Client: The target has a tryptophan in a loop near the start of its chain, a big aromatic ring ahead of a run of leucine-rich repeats. What can an antibody make of this surface?

The target, a leucine-rich repeat protein or domain from a flowering plant: MLGSSSERDLMWNNITGSIPTEIGNIASLELLLLNGNQFSGSLPDEIGLLTKLKRLQVDENQLSGPIPISFANLTSVRHLHLNNNSFSGQIPSELSKLPNILHLLLDNNNFTGYLPPEFSNISSLRILYVPLIISNNFILYFWKL

The starting antibody Fv: VH: QVQLVQSGAEVKKPGSSVKVSCKASGGTYRYQVISWVRQAPGQGLEWMGWIILQDGITNYAQKFQGRVIITADESSNTAYMELNSLKSEDTAVYYCAKLHLLWLLTPDPSSERFRLIWGQGTMVTVSS VL: DIVLTQTPLSLPVSLGDQASISCRSSQSLNYDDDYSPLHWYLQKPGQSPKLLIYKTSNRASGVPDRFSGSGSGTDFTLKISRVEAEDLGVYFCSQLNDLPIWTFGAGTKLELK

The two are predicted to dock like this:
Amino acid sequence: MLGSSSERDLMWNNITGSIPTEIGNIASLELLLLNGNQFSGSLPDEIGLLTKLKRLQVDENQLSGPIPISFANLTSVRHLHLNNNSFSGQIPSELSKLPNILHLLLDNNNFTGYLPPEFSNISSLRILYVPLIISNNFILYFWKL
Amino acid sequence: QVQLVQSGAEVKKPGSSVKVSCKASGGTYRYQVISWVRQAPGQGLEWMGWIILQDGITNYAQKFQGRVIITADESSNTAYMELNSLKSEDTAVYYCAKLHLLWLLTPDPSSERFRLIWGQGTMVTVSS
Amino acid sequence: DIVLTQTPLSLPVSLGDQASISCRSSQSLNYDDDYSPLHWYLQKPGQSPKLLIYKTSNRASGVPDRFSGSGSGTDFTLKISRVEAEDLGVYFCSQLNDLPIWTFGAGTKLELK
């Protein structure tokens, strides 16, 4: 009823638990703002169904596991804020295919492997923050168009 | 309760240099930016440059490029602004301000915990 | 570079008046579709600036609700619904749309008639 059909704004609360897979059923969702909580568990693959999603902000939580490859389907996303969690594994190179991505914040997690070289080709990208520990000597850096 | 405490007022001769310190009392180095802004008497605010504390990456306003050096010392939680080749026109109050990159990068309107903080200012007088 | 033009430069008021201060940007401040990084500060004599409104319309902690900010694109406004003595001073706008560059308007002095 309220703006909830296109928005989920729960940021900076003390919410615990996992993000339910049913979030992927809200096809009209444009904003999913869960940052600054105590969410745990992994990101549901079903978030990748949200093709109208412009902003996914889950930073500052206790989320873990890999970034779902299905996030490459988030064709409308401009902000992907995953920083300050416990995400792990290799950052998916498929994220380089996101056509509208402006902000990709991946720092302060447990990622391993290499920064995908395809990220250098993301012409829409304005800001890319990556973990310092990926492939040793990865640095925080700042793109401007 | 984070505070920025700046060094005391200075009187300098033309052609000399000044180095103003800005010490944070608390907080973390993570995502922090220290920006330097000056205000000549009766004038507006003028950005000089900033440093991203965790990387040491600096950016300077074009007007001050070549004359200003901004540094930071993590062990003392202190940032510094050095302005060289002083002229009488450099007489101003020099402020440091602490910003947080996540506050800058997110449209999060309720993120007060990361808000901008100003130091108390340091008067620098350049006179012969 | 982005230039911020404030009007008026001086705004004489009586206590209890409504006040309105304009900040016009030389370029659109649309960092994202969702917000403009246009901020307002109050500087009282002998003091450092204090953040008043951030990201166009958000009041900083401790700022009374008589202050409101609005605008988009190139045109931004700060309003004070009922001016009190503690509100007197110089109001500045600033922008961070063109990171890393931080620029300020020239200021508007709110003063008693």

Consultant: Every structure and binding effect here is a computed prediction, not a measurement. Numbering runs sequentially along each chain, and antibody residues carry VH or VL. Each step is compared with the parent, the best design so far. The starting design has no reliably modelled pose.

Client: Compared with the parent, does VH aspartate 55 to lysine improve binding?

Consultant: No, predicted binding declines. This reverses a charge in the second VH binding loop, but neither version settles on the target, so contacts cannot explain it.

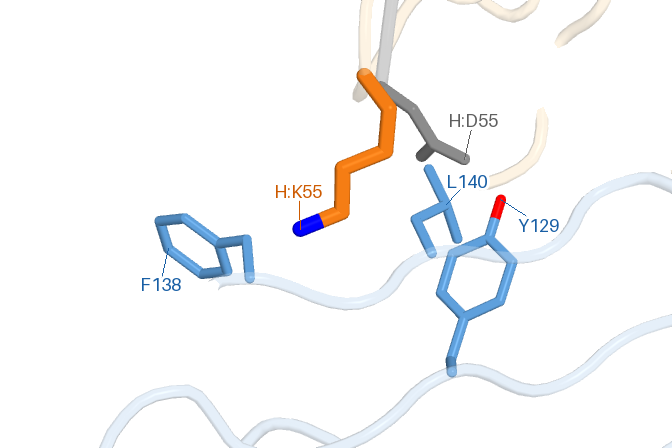
VH aspartate 55 to lysine near target Tyr129, Phe138 and Leu140, with the old side chain gray, the new one orange and the target's residues blue. Throughout, dashed lines are the polar contacts of just the one model drawn; the discussion ignores those that don't recur across predictions.

Client: Tell me plainly whether VH aspartate 55 to phenylalanine helps or harms.

Consultant: It harms predicted binding. An aromatic ring replaces the small acid, and the placement remains too uncertain to say why that does worse.

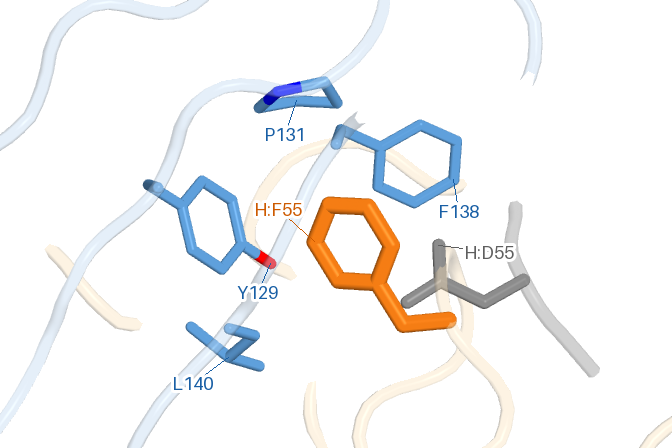
VH aspartate 55 to phenylalanine, with target Tyr129, Pro131, Phe138 and Leu140.

Client: What happens with VL proline 100 to threonine?

Consultant: Predicted binding stays level. Removing proline's ring should loosen the third VL loop, but a small polar replacement brings no dependable pose.

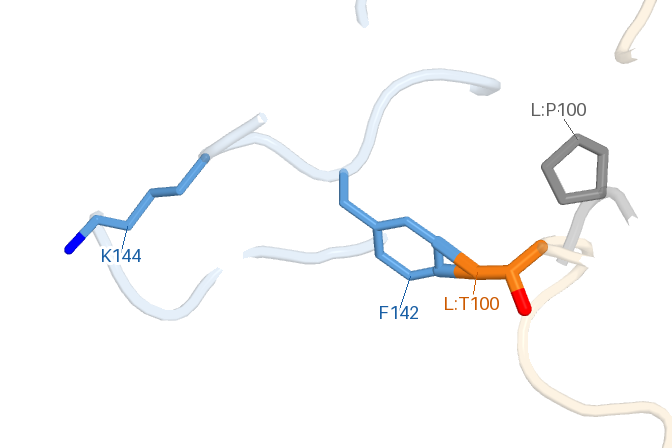
VL proline 100 to threonine, with target Phe142 and Lys144.

Client: Describe the consequence of VH aspartate 55 to asparagine.

Consultant: Decline, as modelled. Asparagine keeps the shape and drops the charge. All three replacements do worse, which suggests the acid matters, though there is no trustworthy pose to show how.

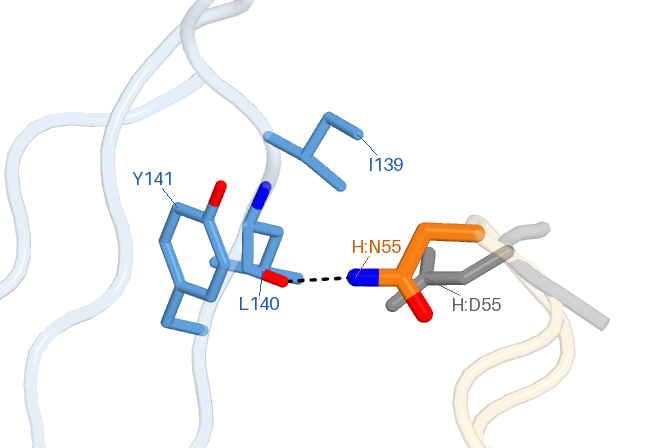
VH aspartate 55 to asparagine, with target Ile139, Leu140 and Tyr141.

Client: Does VL aspartate 98 to leucine enhance affinity over the parent?

Consultant: No, expected affinity is diminished. The third VL loop trades a charge for a hydrocarbon, with no reliable contacts on either side of the comparison. The starting design remains the parent.

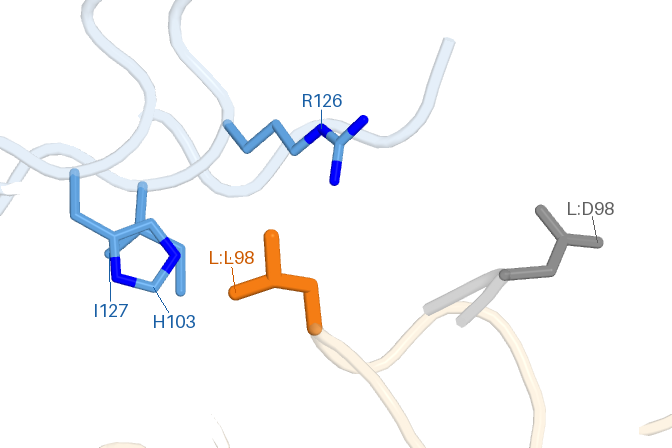
VL aspartate 98 to leucine, with target His103, Arg126 and Ile127.

Client: Does VL proline 100 to leucine improve binding?

Consultant: Yes, predicted binding improves greatly, and this becomes the parent. The antibody now has a pose that can be read, yet VL Leu100 makes no consistent contact with the target. Threonine did nothing here, so losing proline is not enough. I infer that leucine's larger hydrophobic side chain helps arrange the loop or its surroundings.

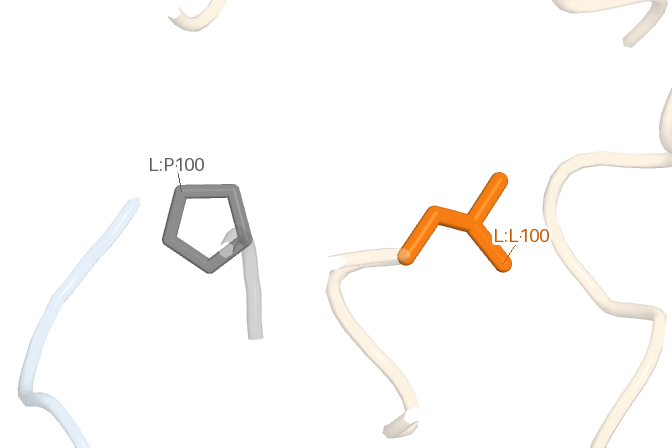
A close-up of VL proline 100 to leucine, with no target residue near enough to be drawn.

Client: Does VL aspartate 33 to threonine help or harm?

Consultant: Neither, really, in the prediction. In the first VL loop, the aspartate forms salt bridges with target Lys54 and Arg78. Threonine has just a hydrogen bond to that lysine, while VH Tyr31 gains one to target Asn84. Those salt bridges appear dispensable.

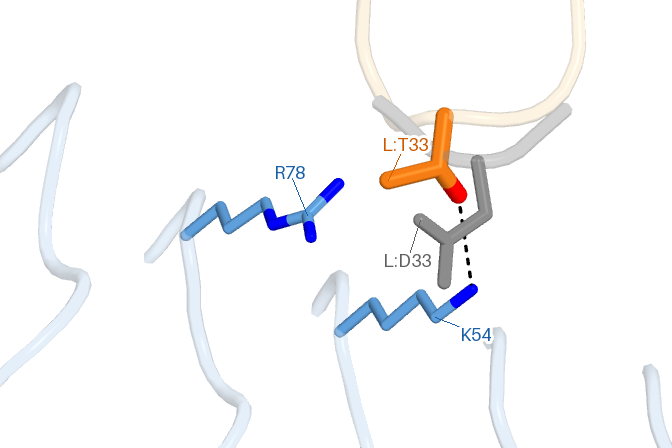
VL aspartate 33 to threonine, with target Lys54 and Arg78.

Client: What happens when the antibody carries VL aspartate 32 to glutamate?

Consultant: Computed binding probably stays level. The longer acid keeps the salt bridge to target Arg78, adds packing and a backbone hydrogen bond there, and hydrogen-bonds to target His79. However, VL Tyr31 stops packing against that histidine, so gains and losses may cancel.

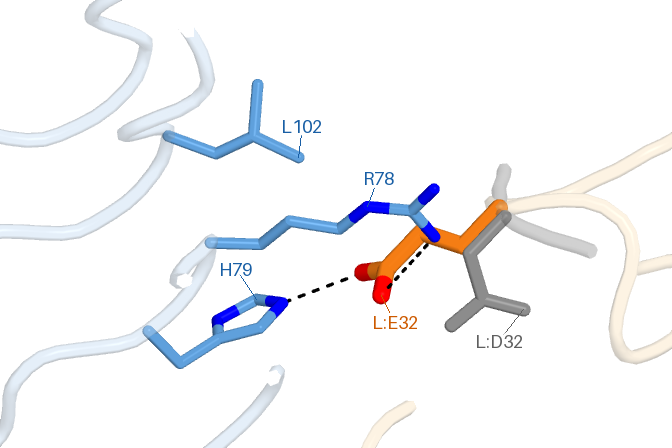
VL aspartate 32 to glutamate, with target Arg78, His79 and Leu102.

Client: What follows from VL leucine 99 to phenylalanine?

Consultant: Decline, and a large predicted one. In the parent, this leucine in the third VL loop rests against target Arg126 and Ile127. With phenylalanine the pose becomes unreliable. A broad, flat ring may not fit where the branched side chain does.

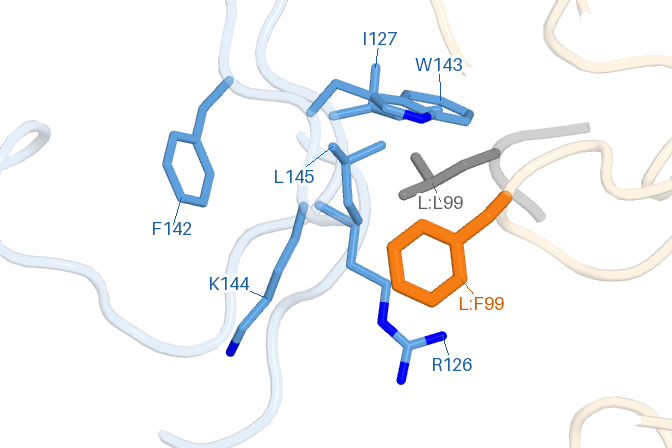
VL leucine 99 to phenylalanine, with target residues including Arg126, Ile127 and Phe142.

Client: Does VL tyrosine 31 to histidine enhance affinity?

Consultant: No, predicted affinity is sharply diminished. The tyrosine, in the first VL loop, both packs against target His79 and hydrogen-bonds to it. With histidine, the antibody has no dependable placement. The shorter ring, lacking the hydroxyl, plausibly cannot do both jobs.

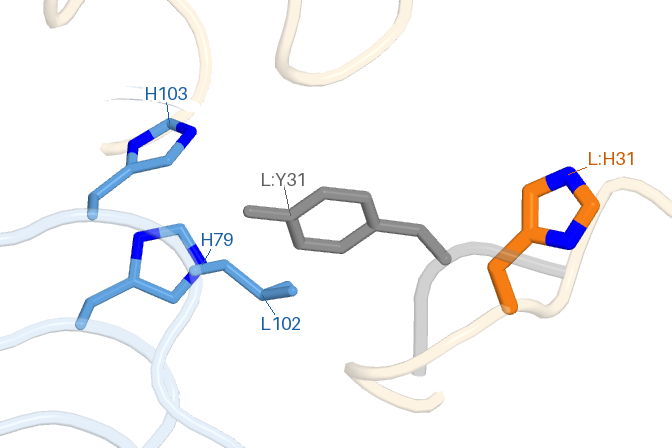
VL tyrosine 31 to histidine, with target His79, Leu102 and His103.

Client: Is binding better than the parent's with VL leucine 99 to methionine?

Consultant: No, modelled binding falls steeply. Leucine's packing on target Arg126 and Ile127 again gives way to an uncertain pose. Methionine is hydrophobic and similar in size, but unbranched and flexible, so shape seems to matter here.

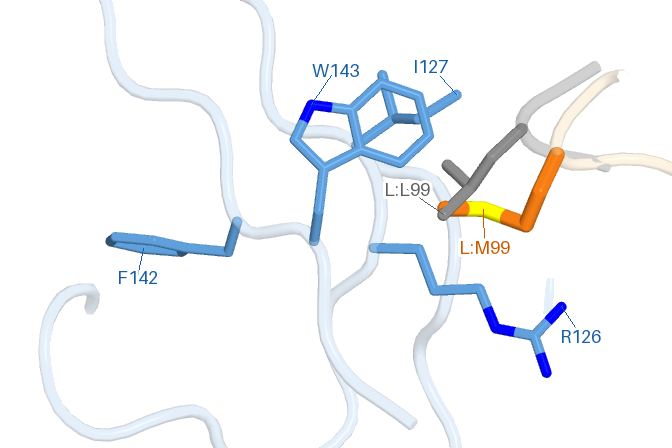
VL leucine 99 to methionine, with target Arg126, Ile127, Phe142 and Trp143.

Client: Plainly, does VH tryptophan 50 to glutamate help or harm?

Consultant: It harms, by the prediction. Neither residue holds a lasting target contact from this spot in the second VH loop. Elsewhere, VH Asp55 loses packing on target Tyr129, VL Tyr31 loses packing on target His79, and VL Asp32 loses its salt bridge to target Arg78. VH Tyr31 gains a hydrogen bond to target Asn84, and VH Leu105 packs on target His103. The big ring may support the surrounding loops.

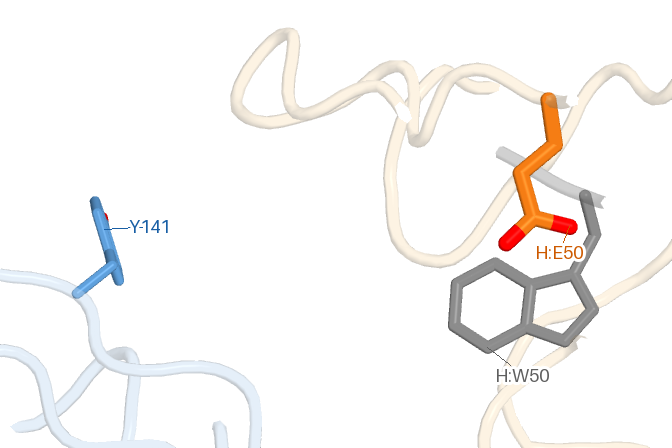
VH tryptophan 50 to glutamate, with target Tyr141.

Client: What does VH aspartate 108 to arginine do to binding?

Consultant: Predicted binding improves greatly, and this becomes the parent, keeping VL Leu100. The aspartate, in the long third VH loop, has no stable target contact. Arginine forms salt bridges with target Glu7 and Asp9, so a positive charge seems to suit an acidic patch that would repel aspartate.

The pose also shifts. VH Tyr31 gains hydrogen bonds to target Asn84 and Asn108, and packs on the former. VH Leu102, Leu105 and Pro107 lose their packing on target Leu105, His79 and Met11, respectively. The benefit may therefore extend beyond the charge pairing.

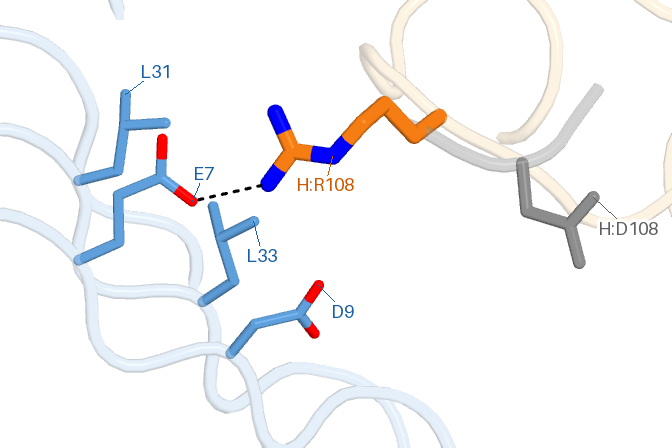
VH aspartate 108 to arginine, with target Glu7, Asp9, Leu31 and Leu33.

Client: Give me a verdict on the effect of VL aspartate 33 to glutamate.

Consultant: None, as computed. In this parent the aspartate only grazes target Leu31 and Arg55. Glutamate forms salt bridges with target Lys54 and Arg78 and packs on the arginine. As the threonine step suggests, these bridges count for little, perhaps because water competes for the charges.

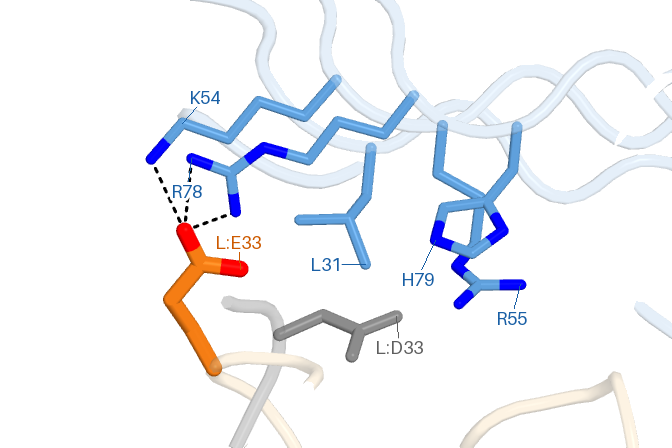
VL aspartate 33 to glutamate, with target residues including Lys54, Arg55 and Arg78.

Client: Does VH leucine 101 to arginine enhance affinity over the parent?

Consultant: No, expected affinity is greatly diminished. This leucine in the third VH loop packs on target Tyr129. Arginine keeps that contact and adds a salt bridge to target Asp107, while VH Arg113 gains one to target Glu60. But VH Gln54 and Asp55 lose their hydrogen bonds to target Tyr129, and VH Tyr31 loses its bond to target Asn83. The long, charged side chain probably disturbs a network worth more than the new bridges.

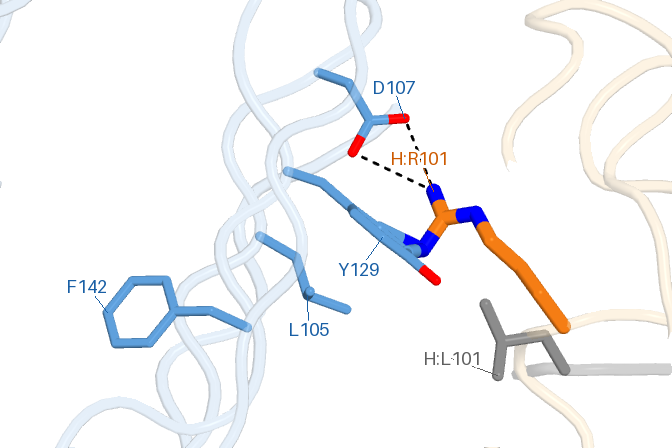
VH leucine 101 to arginine, with target Leu105, Asp107, Tyr129 and Phe142.

Client: Does VH proline 109 to valine improve binding?

Consultant: Yes, predicted binding improves, and this becomes the parent. In the third VH loop, proline only brushes target Trp12, the tryptophan you first mention. Valine packs against it, while VH Thr106 loses its own contact with that residue. VL Asp34 also gains a salt bridge to target Arg55, and VL Leu99 gains packing on target Phe142. A branched hydrocarbon on a freer backbone plausibly fits the ring better.

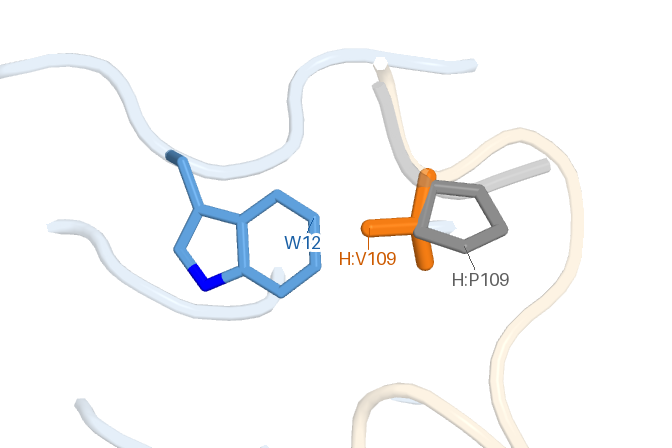
VH proline 109 to valine, with target Trp12.

Client: Does VL leucine 99 to alanine help or harm?

Consultant: It harms predicted binding badly. Leucine now packs against target Arg126, Phe142 and Lys144, whereas alanine keeps no regular contact. VH Trp50, Ile57 and Trp103 also lose their packing on target Phe142, Leu140 and Trp12, respectively, though VL Asp33 gains a salt bridge to target Arg78. With larger, more flexible and smaller replacements all doing far worse, I infer that leucine's particular shape steadies the wider interface.

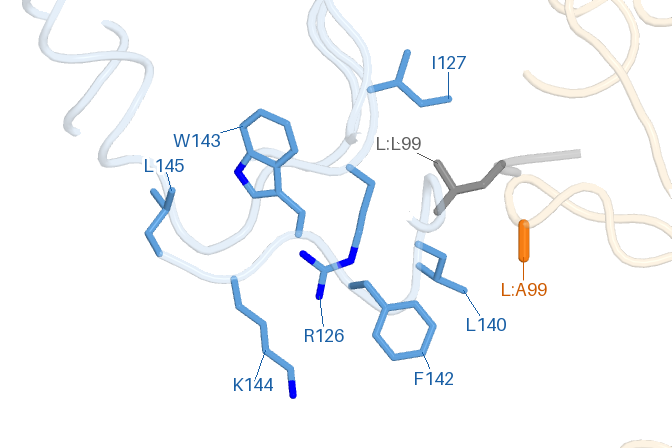
VL leucine 99 to alanine, with target residues including Arg126, Phe142 and Lys144.

Client: Which design is best overall?

Consultant: The one carrying VL proline 100 to leucine, VH aspartate 108 to arginine and VH proline 109 to valine. It is predicted to bind far better than the start, with a confidently modelled interface.

Its sequence: VH: QVQLVQSGAEVKKPGSSVKVSCKASGGTYRYQVISWVRQAPGQGLEWMGWIILQDGITNYAQKFQGRVIITADESSNTAYMELNSLKSEDTAVYYCAKLHLLWLLTPRVSSERFRLIWGQGTMVTVSS VL: DIVLTQTPLSLPVSLGDQASISCRSSQSLNYDDDYSPLHWYLQKPGQSPKLLIYKTSNRASGVPDRFSGSGSGTDFTLKISRVEAEDLGVYFCSQLNDLLIWTFGAGTKLELK

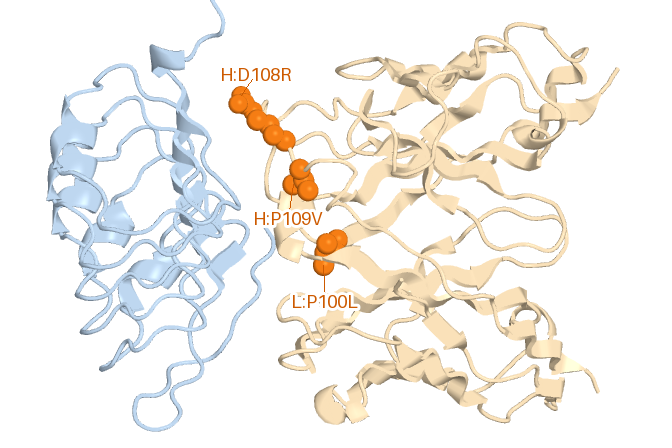
The whole final complex, with the target pale blue, the antibody pale orange and the side chains that differ from the start as orange spheres.

Client: So what does this target want from a binder?

Consultant: At one end, the predictions favor a positive charge beside hydrophobic packing. VH Arg108 pairs with target Glu7, while VH Val109, Trp103 and Arg113 pack on target Trp12.

Around target Tyr129, they favor leucine at VH 101 and hydrogen-bonding partners at VH Gln54 and Asp55. VH Tyr31 also packs there and hydrogen-bonds to target Asn83, Asn84, Asp107 and Asn108. Nearby, VH Trp50 and Ile57 supply hydrophobic contact with target Phe142 and Leu140.

In VL, they favor leucine at 99, against target Arg126, Phe142 and Lys144, with Leu100 apparently helping indirectly. The acids VL Asp98 and Asp34 pair with target Arg126 and Arg55. VL Tyr31 is worth keeping, although it has no clear contact in the final pose.

The predictions argue against replacing VL Leu99, swapping out the acids at VH 55 or VL 98, or putting arginine at VH 101, glutamate at VH 50 or histidine at VL 31. They also discourage chasing salt bridges for their own sake: those from VL 33 make no apparent difference, and the one from VH 101 comes with lost hydrogen bonds and much weaker predicted binding.